Minibinder variants against a bacterial acyl-CoA thioesterase

The starting design is a minibinder of 91 residues that rests its first two helices, and the loop between them, against a bacterial acyl-CoA thioesterase. All structures and binding effects described here are computed, not measured.

Target sequence: MSEYPVVLTLPVRWGDMDALGHVNNTVYFRWFESARMAYMERVGIPLQPNGDVGPILAQTECSFLQPVTYPAEVRVGARVSSMGTTSFVMDYQVDVVGAGTAAKGLGVIVLLNYSSGKPTSIPEPIRQRIADFG

Starting design: SLPRQFVDHQLSRFKSNLERMIAEGYTPEQLIDFFDDFLDFMSDYFKENPSRSLVEKVVNFLSGLVNSHFDNDDYKQQIFDLIDDFDRENS

Modelled complex:
């Protein structure tokens, strides 16, 4: 987890379990979202609900490596692994506290002008903060 | 009924998890947190699916588990307080 500038420690909740007794696959994407939101707040990406510009998740994926069962705590890491003009790629990792890595994932985030519906350039101050933060 | 089947399933899984956590040596504080987490989940369910009879079923089932698995009065009372809060919230 040292390579991730954002790491959240989250409890697995009773409601996260599927009928088979493992954490439902959709829960991992909610964990990714929590880490992504924390990352974006730290680097100053606009997150206001009625703002002109904001992020949108264009693509995401998860590789499920080991099942997670209740009870547990997970560490969810997020970092930016590449940057485009209007977009960036985030890497995610989920570790179970006291055990190993349970999942890895990625997401493609696009900065969108909500009025035009078109991608817009990542402002240089934000680009620099992402470069410095990792 | 579907609500009864759902509640019965949740209670069965809760009991199985409680017994496993006790056998694995979880602390009383962890077990209290486990009850709290489950009761929060069930309270959310009953907000969308009100049923006084099923709420009472949950209360009675969990109270029985507390009496069966805990002998420390302070820890028992902490869990009973959570159950009482749940009962009141869903009255």
């Amino acid at each position: 987890m040292s390579e991730y500038p954002v790491v959240l420690t989250l409890p697995v909740r009773w409601g996260d379990m599927d009928a088979l007794g493992h954490v439902n696959n959709t829960v991992y994407f909610r964990w990714f979202e929590s880490a992504r939101m924390a990352y974006m707040e730290r680097v100053g990406i606009p997150l206001q609900p009625n703002g002109d510009v904001g992020p949108i998740l264009a693509q995401t994926e998860c590789s499920f490596l080991q099942p997670v069962t209740y009870p547990a705590e997970v560490r969810v890491g997020a970092r930016v692994s590449s940057m485009g003009t209007t977009s960036f790629v985030m890497d995610y990792q989920v570790d179970v506290v006291g055990a190993g890595t349970a999942a890895k994932g990625l997401g493609v985030i696009v900065l969108l002008n909500y009025s035009s519906g078109k991608p817009t350039s990542i402002p240089e101050p934000i680009r620099q903060r992402i470069a410095d933060f990792g | 009924s579907l609500p009864r089947q759902f509640v019965d399933h949740q209670l069965s899984r809760f009991k199985s998890n409680l017994e496993r956590m006790i056998a694995e040596g979880y602390t009383p504080e962890q077990l209290i947190d486990f009850f709290d987490d489950f009761l929060d989940f069930m309270s959310d369910y009953f907000k969308e699916n009100p049923s006084r009879s099923l709420v009472e079923k949950v209360v009675n089932f969990l109270s029985g588990l507390v009496n069966s698995h805990f002998d420390n009065d302070d820890y028992k009372q902490q869990i009973f307080d959570l159950i009482d809060d749940f009962d009141r919230e869903n009255s």

The site combines target W14 and G15, in a helix, with loop residues that include R13, Y70 and P71. From binder helix 1, Q10 hydrogen-bonds to target W14, while R13 and N17 lie against it. Binder R20 hydrogen-bonds to the backbone of target Y70, and binder M21 and Y26 touch target P71. Helix 2 contributes three phenylalanines, F34, F38 and F41, along with D37. Each round makes one mutation in the reference, meaning the best design so far.

1. F34A, in binder helix 2, ranks far lower than the starting design. F34 lies against both target W14 and Y70, and with alanine there the binder has no reliable predicted placement. A methyl group probably cannot fill the space between two aromatic side chains.

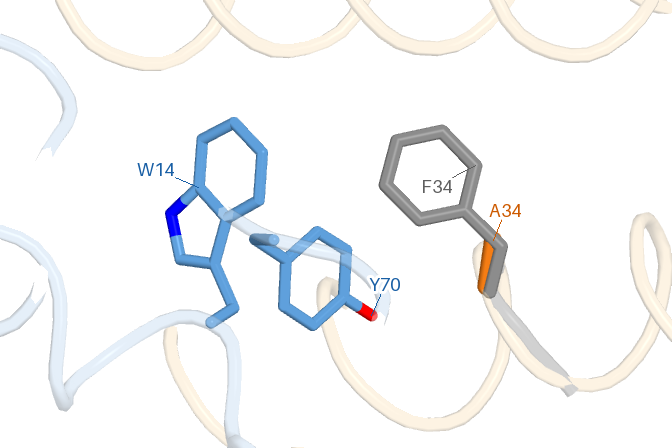
F34A is overlaid on the reference pose, with the old side chain in gray, the new one in orange and target W14 and Y70 in blue. Throughout, dashed lines are the polar contacts of just the one model drawn; some don't hold up in repeat predictions, and the text doesn't count them.

2. With F34Y, predicted affinity decreases sharply. Tyrosine keeps the ring that meets target W14 and Y70, yet the pose becomes uncertain. The only addition is a hydroxyl, which may lack either room or a hydrogen-bond partner.

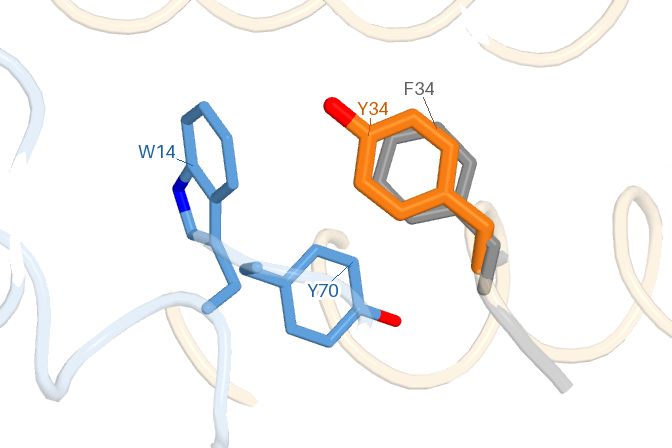
F34Y is shown beside target W14 and Y70.

3. F41I, further along helix 2, comes out far behind in the prediction. F41 covers target W14 and G15, whereas the variant finds no dependable position. Glycine leaves its backbone exposed, and a flat ring plausibly fits that surface better than branched isoleucine does.

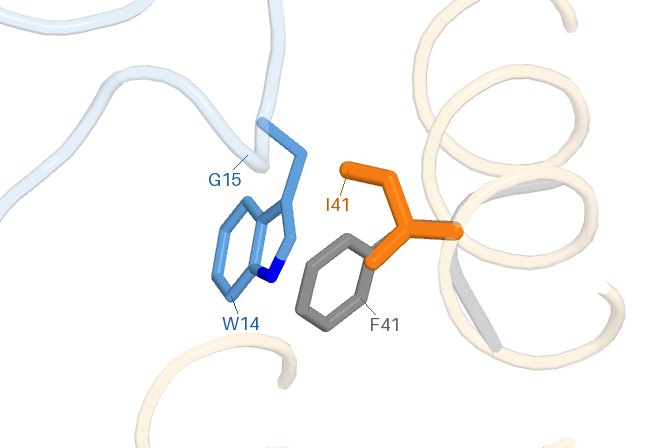
F41I is laid onto the reference pose next to target W14 and G15.

4. F38Y, also in helix 2, ranks much lower. The original ring contacts target W14, and the new complex is too uncertain to show where the tyrosine goes. Burying a hydroxyl costs it its bonds to water, a penalty that may go unpaid here.

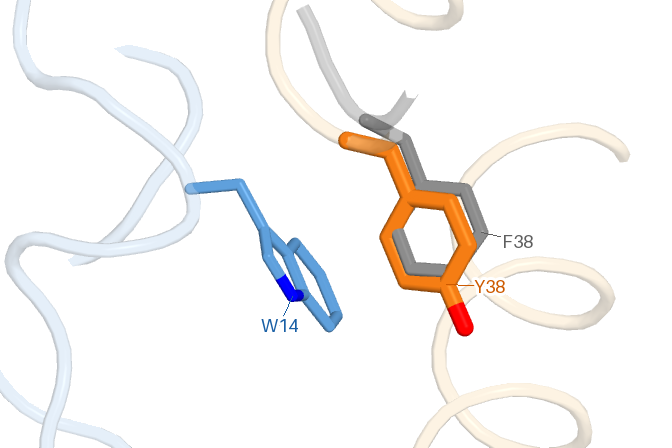
F38Y is shown with target W14.

5. D37K brings a large decrease in predicted affinity. From helix 2, D37 touches target R13 and W14 and hydrogen-bonds to both the W14 backbone and Y70. The lysine variant has no clear binding mode, perhaps because its charged amine cannot accept hydrogen bonds and would lie near the positive target R13.

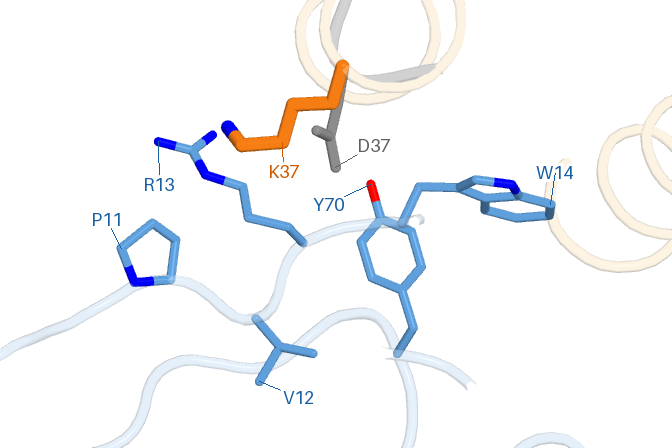
D37K is overlaid on the reference pose among target P11, V12, R13, W14 and Y70.

6. D37W falls far behind in the prediction. The aspartate's two hydrogen bonds give way to an unresolved interface. Tryptophan is neutral, so charge repulsion cannot be the whole story at this position; the lost carboxylate and the added bulk are likelier causes.

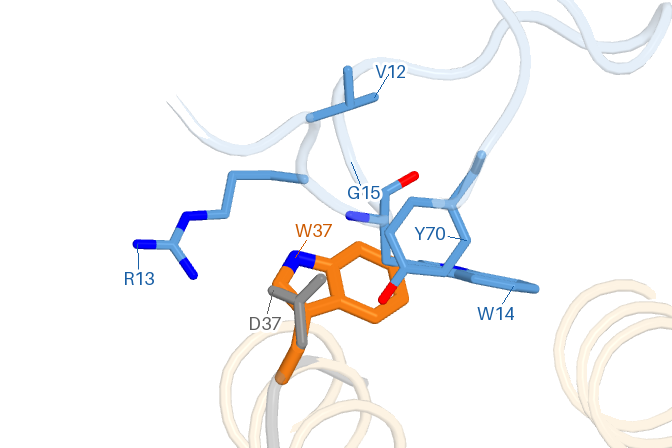
D37W is laid onto the reference pose with target V12, R13, W14, G15 and Y70.

7. Q10W, in helix 1, ranks far below the reference. Q10 hydrogen-bonds to target W14, and no trustworthy pose emerges once it is replaced. A large, rigid indole probably cannot reproduce the bond made by a slender amide.

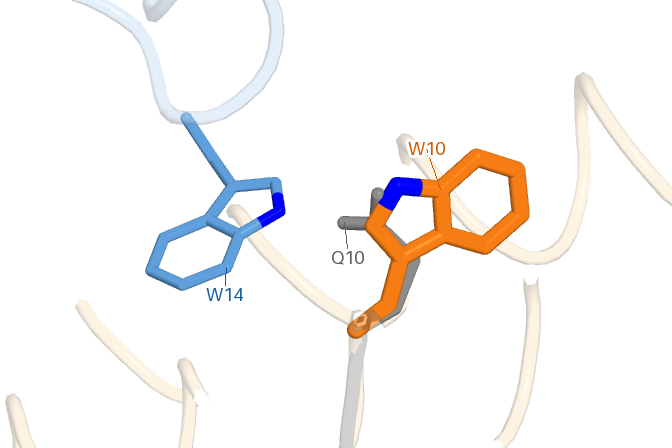
Q10W is overlaid on the reference pose beside target W14.

8. Predicted affinity decreases with F14P. Binder F14 only grazes target W14, so little direct contact is at stake, yet the variant's placement is uncertain. Proline lacks the backbone NH that a helix uses for its own hydrogen bonds, and it may distort helix 1 between residues that face the target.

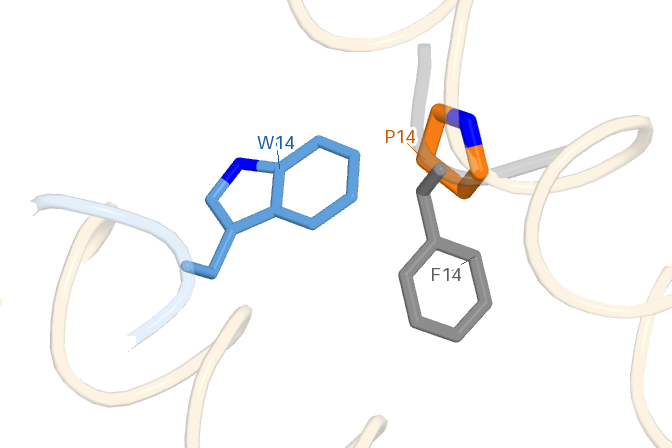
Binder mutation F14P is shown near target W14.

9. F41H comes out a long way behind in the prediction. No well-defined contacts replace those of F41 with target W14 and G15. Histidine is flat but smaller and more polar, which suggests that ring shape alone is not enough.

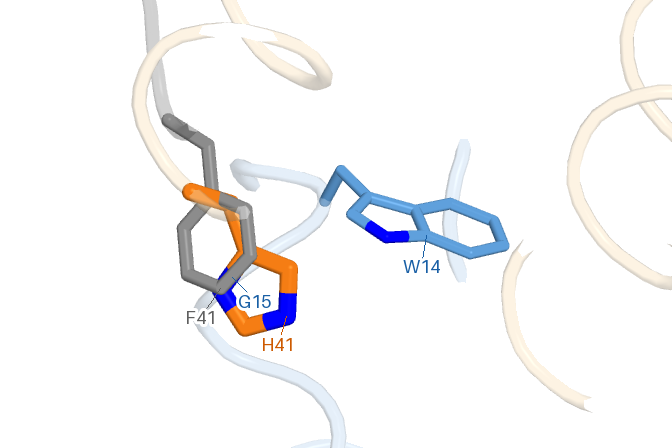
F41H is shown with target W14 and G15.

10. For F41G, predicted affinity decreases steeply. The side chain covering target W14 and G15 is gone altogether, and the binder cannot be placed with confidence. Lost nonpolar surface is the simplest reading, although glycine may also loosen helix 2.

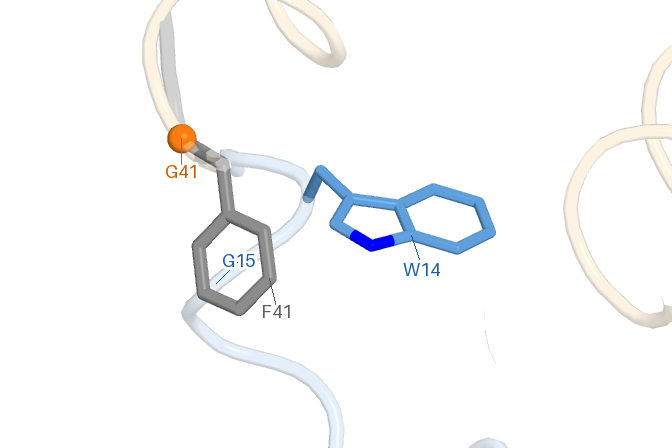
F41G is laid onto the reference pose beside target W14 and G15.

11. D37H ranks far lower. The bonds from D37 to the target's W14 backbone and Y70 have no reliable counterpart in the variant, whose pose is in doubt. Histidine can hydrogen-bond, but its mostly neutral ring is probably a poor substitute for a compact group with two accepting oxygens.

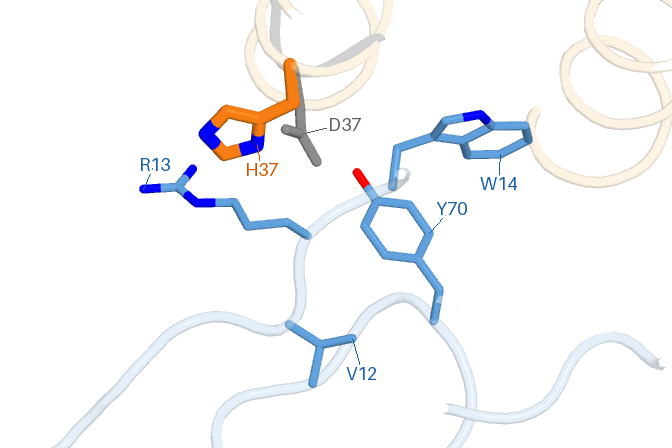
D37H is overlaid on the reference pose with target V12, R13, W14 and Y70.

12. Q10M ends up far behind in the prediction, so the starting design is still the reference. Methionine is close to glutamine in size but lacks the amide that bonds to target W14, and the complex is poorly defined. This points to polar chemistry, beyond simple fit, as what position 10 supplies.

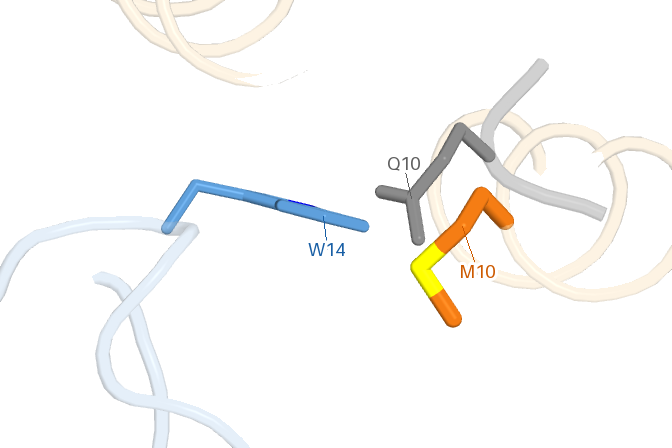
Q10M is shown next to target W14.

13. With R13M, in binder helix 1, predicted affinity increases, and the variant becomes the reference. Methionine rests on target W14 as the arginine did, and binder H9 gains a hydrogen bond to the backbone of target A19. A flexible, uncharged chain may suit the indole better and let this part of the helix settle against the target loop.

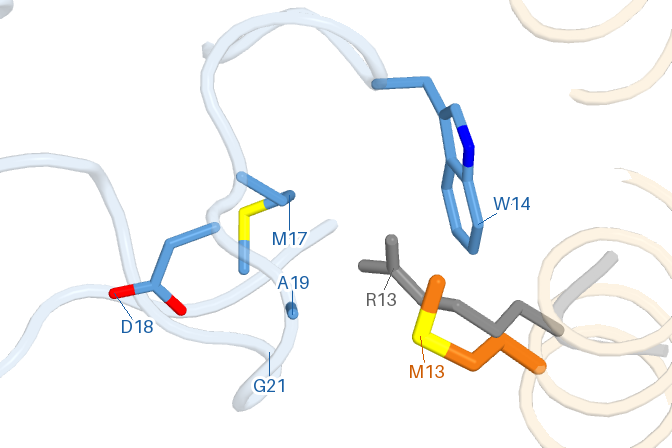
Binder mutation R13M is shown with target W14, M17, D18, A19 and G21.

14. Y26V, in the binder's connecting loop, ranks lower than the R13M reference and is not kept. Tyrosine leans on target P71, while valine makes no lasting contact with the target. New contacts appear from binder H9 to target A19 and from binder F14 to target W14, but they apparently do not make up for losing an aromatic ring against proline.

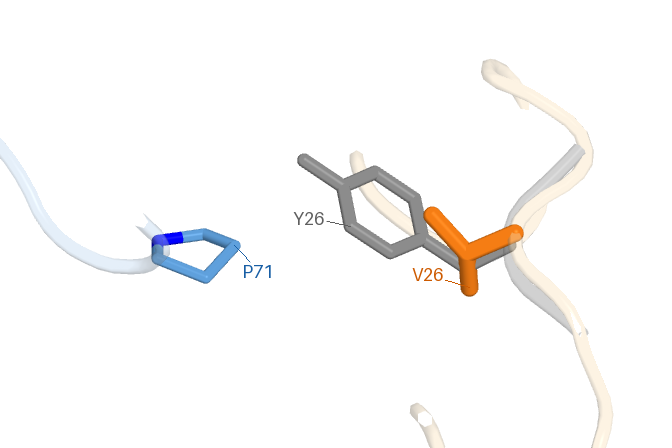
Y26V is shown beside target P71.

15. Q10R causes predicted affinity to decrease greatly. The glutamine bond to target W14 is replaced by no interaction that can be read with confidence. Arginine is polar, but it is longer, charged and only a hydrogen-bond donor, so the position seems to call for something more specific than polarity.

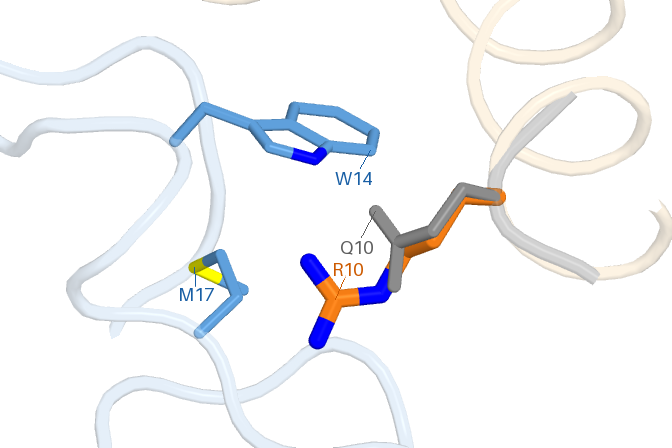
Q10R is laid onto the reference pose with target W14 and M17.

16. D37R trails far behind the reference in the prediction. Here D37 touches target R13, W14 and Y70 and retains both hydrogen bonds, while the arginine variant has no settled placement. All four replacements at this position remove the carboxylate, making that the likely common cause; repulsion from target R13 may add to it.

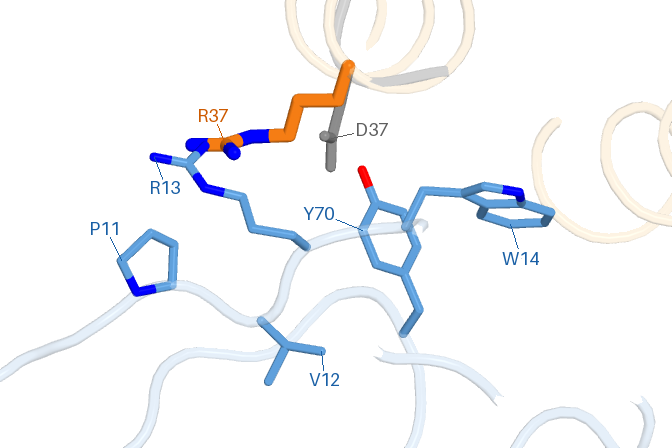
D37R is overlaid on the reference pose among target P11, V12, R13, W14 and Y70.

17. F38D ranks much lower. It exchanges a ring lying on target W14 for a short, charged group, and the binding mode becomes unclear. Taken with F38Y, this suggests that position 38 needs a wholly nonpolar surface, even though its neighbor D37 is acidic.

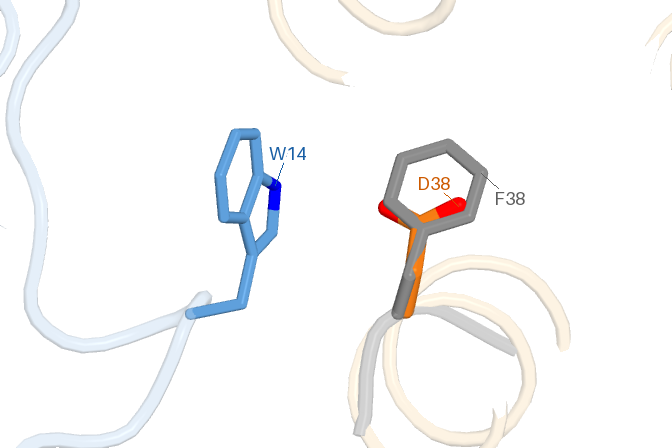
F38D is laid onto the reference pose next to target W14.

18. N17V, in binder helix 1, comes out ahead in the prediction and is carried forward with R13M. Asparagine touches only target W14, whereas valine reaches both W14 and Y70, and binder F14 now also lies against W14. A compact hydrophobic group probably suits these two aromatic neighbors better than an amide that makes no hydrogen bond to the target.

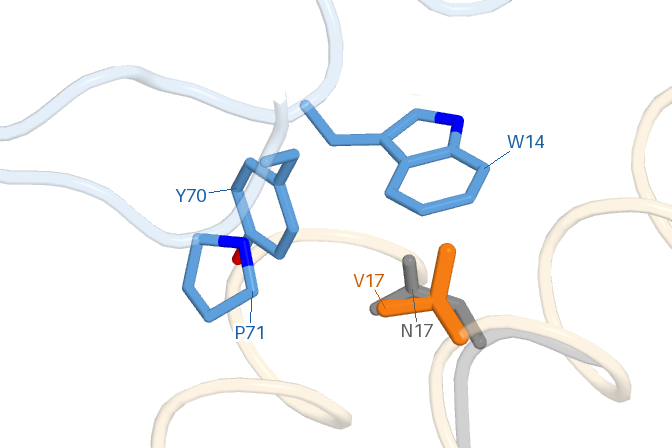
N17V is shown with target W14, Y70 and P71.

19. K15Q leaves predicted affinity about unchanged, and the reference keeps its lysine. Neither side chain at this helix 1 position holds a steady contact with the target, which is consistent with its charge mattering little to the interface.

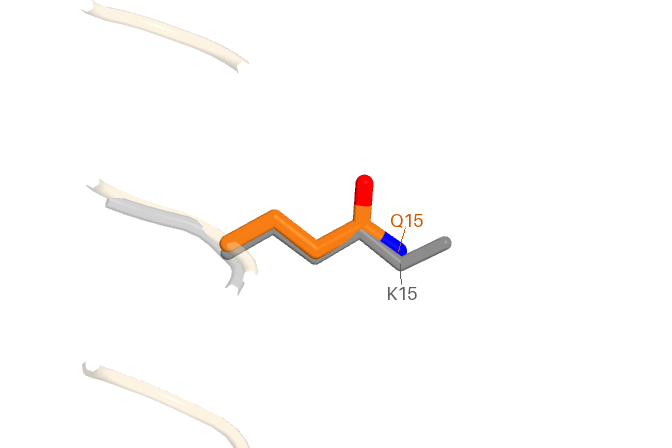
K15Q is shown with no target residue close enough to be drawn.

The best design overall is R13M/N17V, which ranks far higher than the starting design and has a confidently predicted interface.

Final design: SLPRQFVDHQLSMFKSVLERMIAEGYTPEQLIDFFDDFLDFMSDYFKENPSRSLVEKVVNFLSGLVNSHFDNDDYKQQIFDLIDDFDRENS

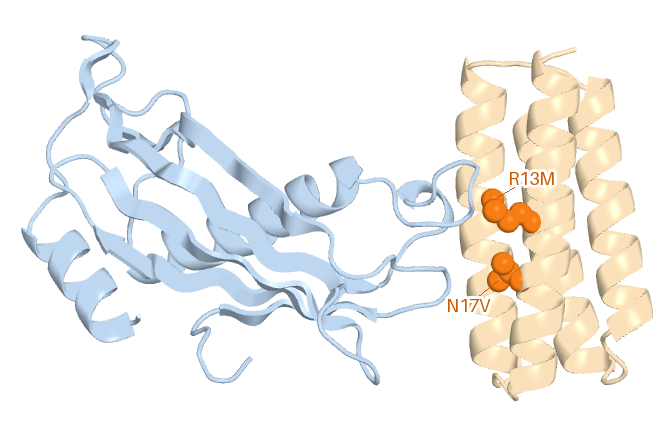
The whole final complex is shown with the target in pale blue, the binder in pale orange and the R13M/N17V side chains as orange spheres.

The predictions favor a binder that surrounds target W14 with nonpolar side chains and secures it with a few specific hydrogen bonds. On binder helix 2, that means phenylalanine at 34, 38 and 41, and aspartate at 37 to link the target's W14 backbone with Y70. On helix 1, it means glutamine at 10 for its bond to W14, with hydrophobic residues at 13 and 17. In the final model, binder M13 meets target W14 and M17, and binder V17 spans target W14 and Y70.

At the edge of the site, the predictions prefer tyrosine to valine at binder position 26, against target P71. Binder H9, R20 and M21 also make contacts, to target A19, Y70 and P71 respectively, though no round tests them.

The changes to avoid, according to the predictions, are shrinking the three helix 2 phenylalanines or making them more polar, even by one hydroxyl, giving up the amide at 10 or the carboxylate at 37, and placing proline within helix 1 at position 14.